# Side-chain swaps in a minibinder against Mu-like prophage protein gp36

The target is Mu-like prophage protein gp36, from Alphaproteobacteria.

Target sequence: MDYATLDDLIERAGQDEILMVADRDGDGVADPDVVAKAIADAASAIDGYLAVRYRLPLAVVPSQVNGWAVSIARYHLHRDGAPDHVVRDWKAANADLEKVSSGRIRLPLPSGDDPASSKSGDVGITGPEPAFSKDRLEGWL

Starting minibinder: SNMTFEDWLEILRRLLNKFGFNFAREDIEALLRVVMEPPSEEFERRLAEVVRKVLKKYGMEHRFRLLRKLLRYFRRRYLRYKASQ

The predicted pose of the binder on its target:
């Protein structure tokens, strides 16, 4: 699942920064593939921390998780080196996510998503991996 | 398995939502049908027409260039998928 949108990135960083880092073809509009990849990479990183103690996908996205996703995606957008405050926010997000994975931070979720002390997120029987699926197409996006 | 129209619709809906476009199903369908058209010299005109119509419905005309760029991106991926079948 995605934890942030383009609008969230613009709200945090401002339109000028987002265009500077995401408009690679110079037409004045952020490139969809650049933005989608940064958002997806942030989601993948966050899933890795959350899966330790939470069933995924989350029923709702807490504001803390959204904020961490914005910090991480913003960092990824700066391929040529991020400003100090972007690096600082990225490091802080990772530190907080480590606390989530260790149980020192508990996410404010509905009761149906209570943290488990064990990794039970994928305890059911899973089906076979599809050969050509919509998941493969989403990986391209 | 082959991708169904419903599968493509869901993928497009998720992509649109990622960029702040939360459209009703019928509007996403209208966009998808244009995106799925075979290449033609009329494609850009029809794409611009449907994008403008949908954005006007939602009061988002100022986002014309973003939505059109996003749909061109989706179309490139769609056409590459079809070519690989």
């Amino acid at each position: 699942m995605d934890y942030a949108t383009l609008d969230d990135l613009i709200e945090r960083a401002g339109q000028d920064e987002i265009l500077m880092v995401a408009d690679r073809d110079g037409d004045g509009v952020a490139d969809p593939d650049v933005v989608a990849k940064a958002i997806a990479d942030a989601a993948s990183a966050i899933d890795g921390y959350l899966a330790v103690r939470y069933r995924l996908p989350l029923a709702v996205v807490p504001s803390q998780v959204n904020g961490w996703a914005v910090s991480i995606a913003r960092y990824h957008l700066h391929r040529d080196g991020a400003p100090d405050h972007v690096v600082r926010d990225w490091k802080a997000a990772n530190a907080d996510l480590e606390k989530v994975s260790s149980g020192r931070i508990r996410l404010p979720l509905p009761s149906g998503d209570d943290p488990a002390s064990s990794k039970s997120g994928d305890v059911g029987i899973t089906g076979p991996e599809p050969a050509f699926s919509k998941d493969r197409l989403e990986g391209w996006l | 398995s082959n991708m169904t129209f419903e599968d493509w619709l869901e993928i497009l809906r998720r992509l649109l939502n990622k960029f702040g476009f939360n459209f009703a199903r019928e509007d996403i369908e209208a966009l998808l049908r244009v995106v799925m058209e075979p290449p033609s010299e009329e494609f850009e005109r029809r794409l611009a027409e449907v994008v403008r119509k949908v954005l006007k419905k939602y009061g988002m005309e100022h986002r014309f260039r973003l939505l059109r760029k996003l749909l061109r991106y989706f179309r490139r991926r769609y056409l590459r998928y079809k070519a690989s079948q």

Nothing here is measured: every structure and every effect on binding is predicted.

## 1. L70F

Binder L70, in helix 4, rests against target P32. Does L70F improve binding, or is it a liability?

Prediction: It's a major liability.

The variant has no reliable bound pose. The space beside the proline may fit leucine but not a bulkier aromatic ring. L70 stays.

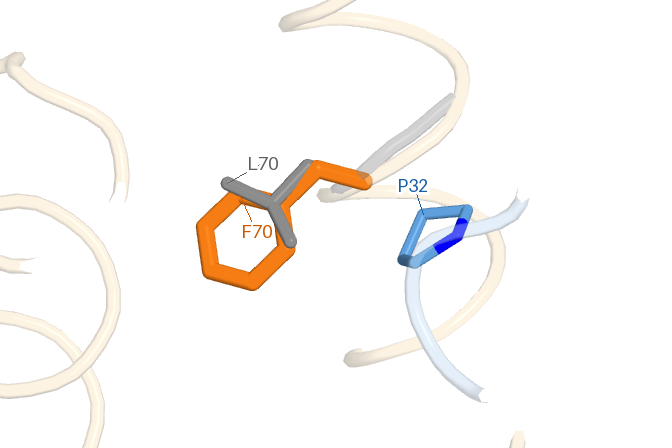
L70F overlaid on the earlier pose beside target P32, with the old side chain gray, the new one orange and target residues blue. Dashes in these pictures mark polar contacts in a single prediction; the discussion ignores those that don't recur across predictions.

## 2. R77E

In binder helix 4, R77 touches target W140 and L141 and hydrogen-bonds to the W140 backbone. Is binding enhanced by R77E?

Prediction: Yes, greatly enhanced, making this the running best.

The pose shifts. E77 keeps only the packing against W140, while binder K18 gains packing against target D2. The benefit may come from that repositioning, or from easing repulsion within an arginine-rich helix.

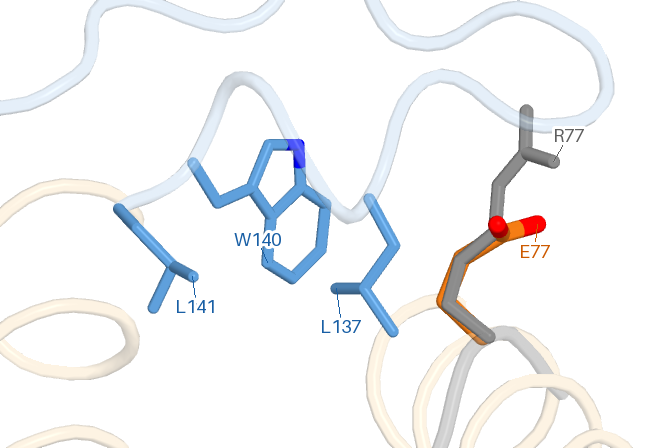
R77E with target L137, W140 and L141.

## 3. K18R

Binder K18, in helix 1, forms a salt bridge with target D2, touches A36 and shares a backbone hydrogen bond with L6. After K18R, how well does this binder bind?

Prediction: Probably about as well as before.

Arginine keeps those contacts, reaches target I39 and W140, and hydrogen-bonds to the backbones of A36, G139 and W140. The extra contacts bring no evident benefit, and the swap is not kept.

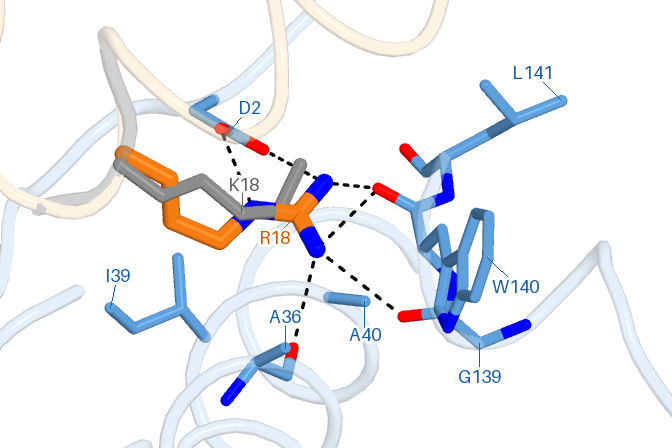
K18R with target D2, A36, I39, G139 and W140.

## 4. F19Y

F19, in binder helix 1, nestles among target L6, P32, V35 and A36. Is F19Y a stronger or weaker binder than the running best?

Prediction: Much weaker.

No dependable pose emerges. Tyrosine's hydroxyl is probably hard to accommodate among these nonpolar side chains.

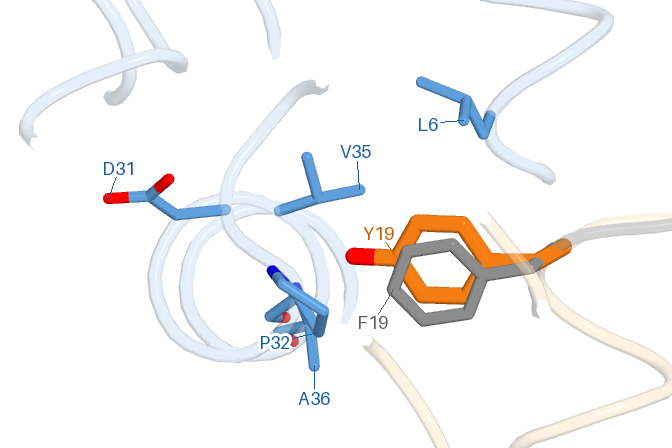
F19Y overlaid on the earlier pose, with target L6, P32, V35 and A36.

## 5. F19A

This swap removes the same binder ring from target L6, P32, V35 and A36. Is F19A worse at binding than the running best?

Prediction: Yes, far worse.

The binder cannot be placed with confidence. A methyl group likely leaves too much of the hydrophobic patch uncovered, and F19 stays.

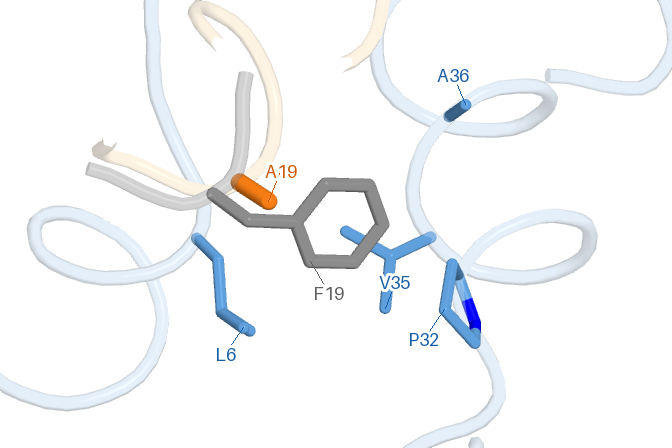
F19A with target L6, P32, V35 and A36.

## 6. L66V

Binder L66, in helix 4, lies against target L6 and V29. Does L66V improve binding, or is it a liability?

Prediction: It's a liability.

Valine only grazes V29, and binder F19 loses its contact with target A36. The shorter side chain seems to lack the necessary reach.

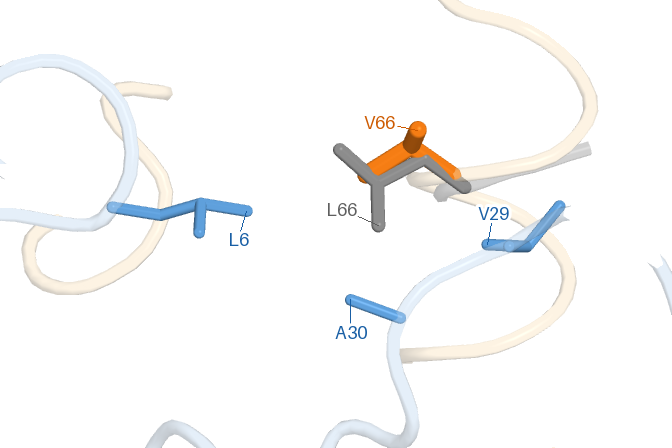
L66V with target L6, V29 and A30.

## 7. G20Y

G20, in the loop after binder helix 1, just brushes target D7. Is binding enhanced by G20Y?

Prediction: No, sharply diminished.

The variant finds no convincing pose, perhaps because a large ring crowds the target here.

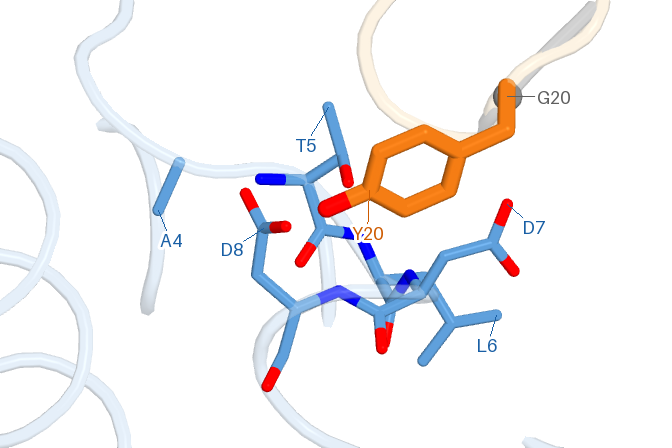
G20Y overlaid on the earlier pose, with target T5, L6 and D7.

## 8. G20N

The same binder glycine, hardly in contact with target D7, now becomes asparagine. After G20N, how well does this binder bind?

Prediction: Probably better than before, so G20N joins R77E in the running best.

N20 packs against target T5 and D7, hydrogen-bonding to T5 and the D7 backbone, although binder L66 loses contact with target L6. A compact amide apparently finds polar partners where tyrosine is too bulky.

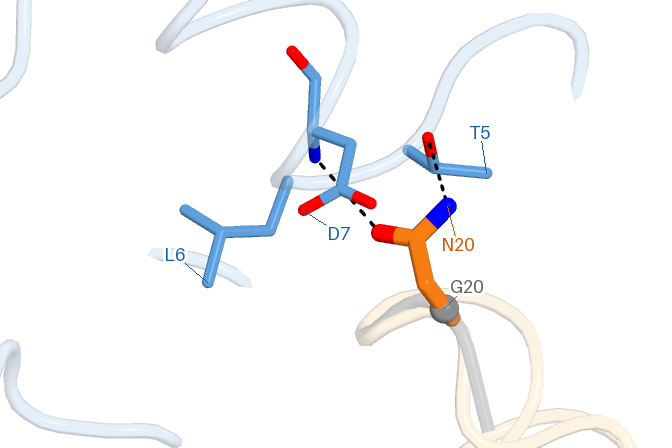
G20N with target T5, L6 and D7.

## 9. F19W

Binder F19 still sits among target L6, P32, V35 and A36. Is F19W a stronger or weaker binder than the running best?

Prediction: Far weaker.

There is no trustworthy pose to inspect. Tryptophan is aromatic too, but its double ring is probably too large for the site.

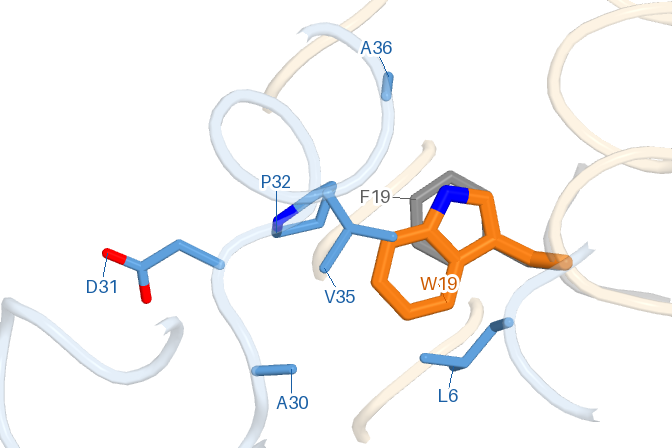
F19W overlaid on the earlier pose, with target L6, P32, V35 and A36.

## 10. K18I

Binder K18 now touches target D2, A36, I39 and L141, with a salt bridge to D2 and hydrogen bonds to the L6 and L141 backbones. Is K18I worse at binding than the running best?

Prediction: No, it is better, and K18I is carried forward.

I18 retains only the D2 packing and the backbone bond to L6, while binder R14 takes over the salt bridge. With that charge paired by a neighbor, a less flexible side chain may cost less to hold in place than lysine or arginine.

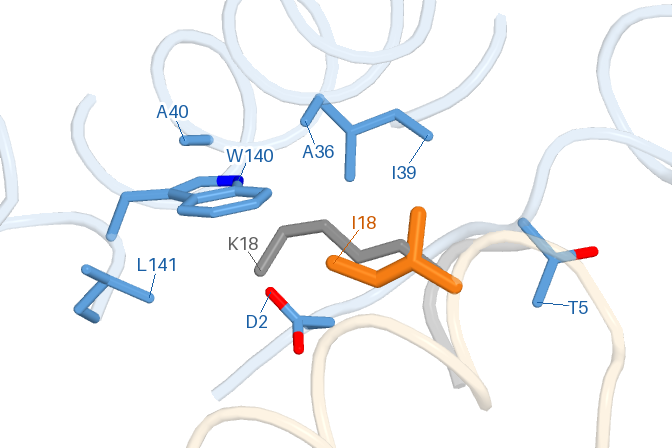
K18I with target D2, A36, I39 and L141.

## 11. E77W

In the running best, binder E77 makes only glancing contact with target L141. Does E77W improve binding, or is it a liability?

Prediction: It's a liability.

Tryptophan lies against target G139 and W140, but binder W8 loses its contact with target L137. Like arginine before it, a large side chain here may disturb how the target's tail settles. E77 stays.

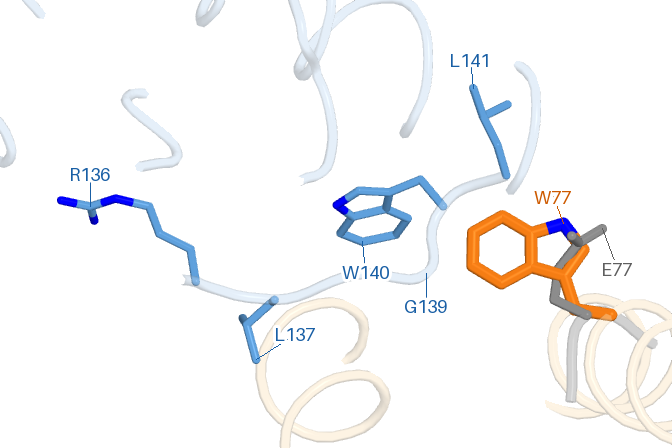
E77W with target L137, G139, W140 and L141.

## 12. N17H

Binder N17, in helix 1, skims target T5. Is binding enhanced by N17H?

Prediction: No, essentially unaltered.

Histidine touches T5 just as lightly. Packing is lost between binder W8 and target L137, and between binder N20 and target T5, without apparent cost. N17 is retained.

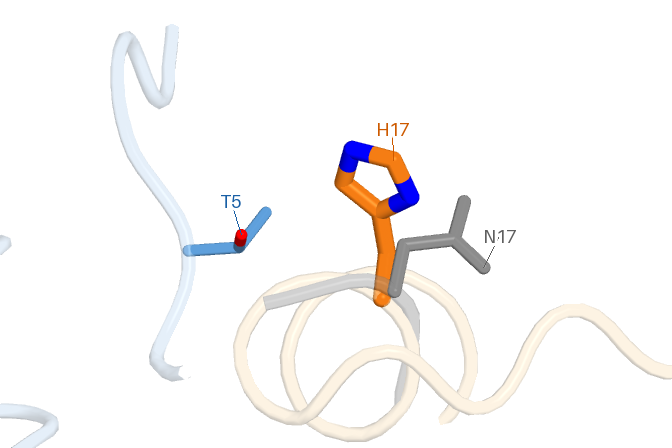
N17H with target T5.

## 13. L15M

L15, in binder helix 1, leans on target W140. After L15M, how well does this binder bind?

Prediction: Probably about as well as before.

Methionine makes the same contact, suggesting that either medium-sized hydrophobic side chain suits the tryptophan. L15 remains.

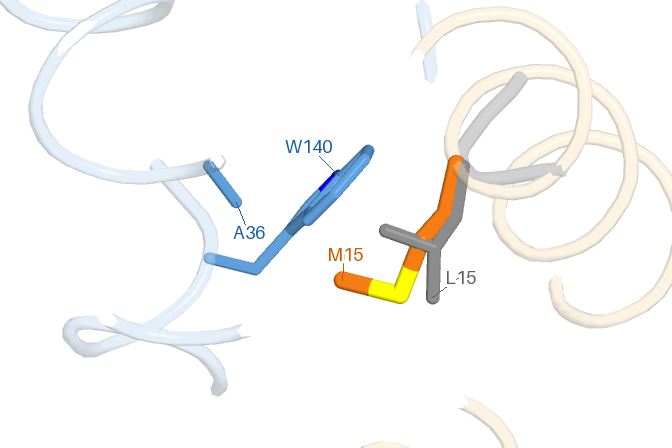
L15M with target A36 and W140.

## 14. K69Y

From binder helix 4, K69 forms salt bridges with target D25, D27 and D31, hydrogen-bonds to the V29 backbone and packs along V29, D31 and P32. Is K69Y a stronger or weaker binder than the running best?

Prediction: Much weaker.

The pose becomes uncertain. This acidic loop likely needs a positive charge, which tyrosine cannot supply.

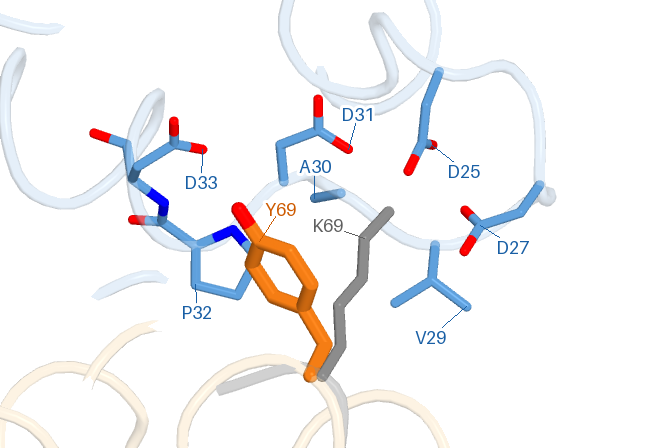
K69Y overlaid on the earlier pose, with target D25, D27, V29 and D31.

## 15. R80Q

Binder R80, in helix 4, has no consistent contact with the target. Is R80Q worse at binding than the running best?

Prediction: No, it is equivalent.

Glutamine scarcely reaches target R136, so the position looks peripheral. The swap is not kept.

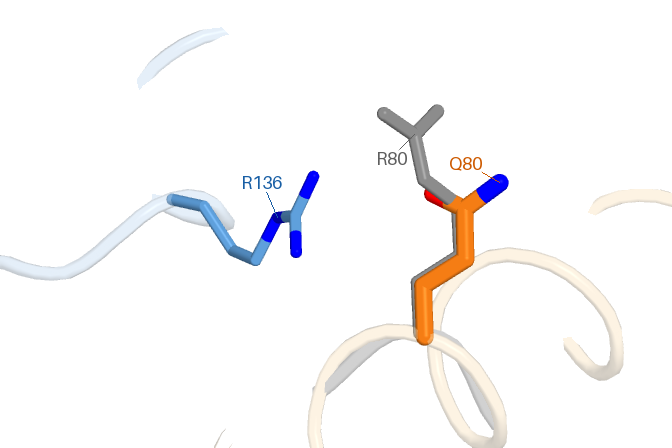
R80Q with target R136.

## 16. R65K

R65, in binder helix 4, hydrogen-bonds to the backbone of target D27 and rests on V29. Does R65K improve binding, or is it a liability?

Prediction: Neither; it's neutral.

Lysine preserves both contacts, presumably because it is also a long, positive hydrogen-bond donor. R65 stays.

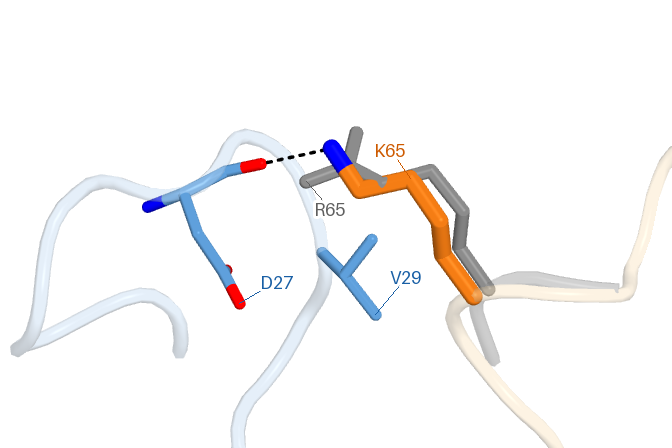
R65K with target D27 and V29.

## 17. M3W

Binder M3, in the N-terminal loop, makes no lasting target contact in the running best. Is binding enhanced by M3W?

Prediction: No, essentially unaltered.

Tryptophan finds no steady partner either, which probably explains the result. M3 is retained.

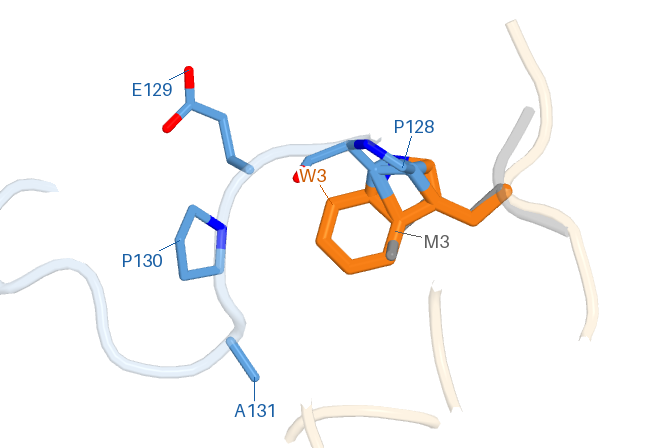
M3W with the earlier binder overlaid on the new pose, showing target P128, E129, P130 and A131.

## 18. F19Y

With I18 and N20 now flanking it, binder F19 still contacts target L6, P32, V35 and A36. After F19Y in this setting, how well does the binder bind?

Prediction: Probably far less well than before.

The binder adopts a different pose, with Y19 against target M20, H78 and P83 and hydrogen-bonded to H78. The move suggests again that the original patch tolerates a hydroxyl poorly.

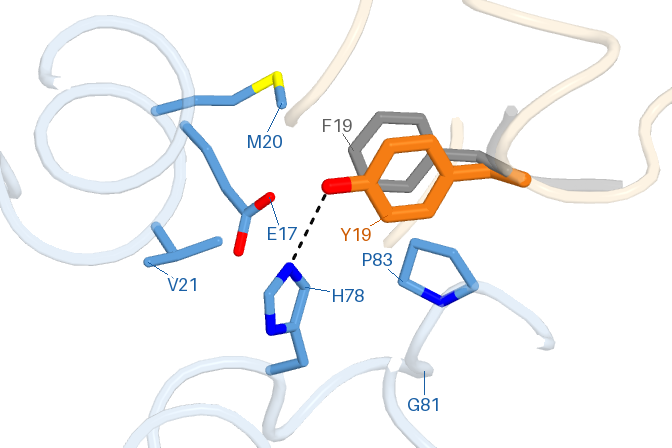
F19Y with the earlier binder overlaid on the new pose, showing target M20, H78 and P83.

## What gp36 wants from a binder

The best design overall carries K18I/G20N/R77E. Its interface is confidently modelled, and it is predicted to bind far better than the start.

Final sequence: SNMTFEDWLEILRRLLNIFNFNFAREDIEALLRVVMEPPSEEFERRLAEVVRKVLKKYGMEHRFRLLRKLLRYFRREYLRYKASQ

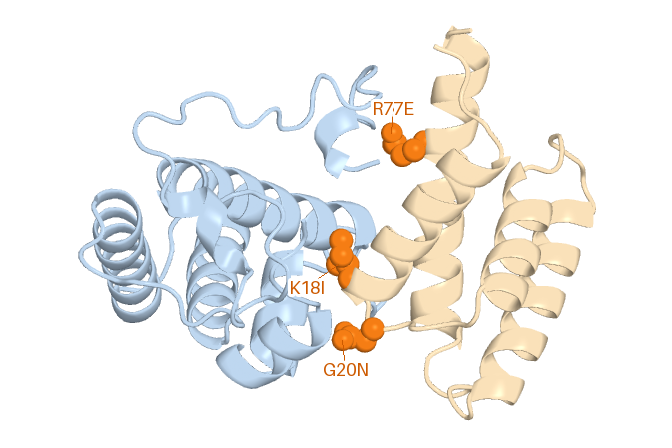
The final complex, with the target pale blue, the binder pale orange and side chains that differ from the start as orange spheres.

The predictions favor two anchors on the binder. One is phenylalanine at 19, against target L6, P32, V35 and A36, where alanine, tyrosine and tryptophan all fare much worse. The other is lysine at 69, facing target D25, D27 and D31. Beside them, binder positions 66 and 70 favor leucine against target V29 and P32 respectively, while 65 accepts arginine or lysine.

Near the target's N-terminus, the predictions favor asparagine at binder position 20 for hydrogen bonding and isoleucine at 18, with binder R14 pairing with target D2. At the target's tail, W140 accepts leucine or methionine from binder position 15, and glutamate is preferred over arginine or tryptophan at 77. Binder W8, Y73 and Y81 also pack against this tail, though no swap tests them.

The predictions argue against aromatic rings at binder positions 20, 69, 70 and 77, and against shortening 66. They also caution against chasing contacts for their own sake: at binder positions 18 and 77, the favored side chain touches less of the target than the alternatives do.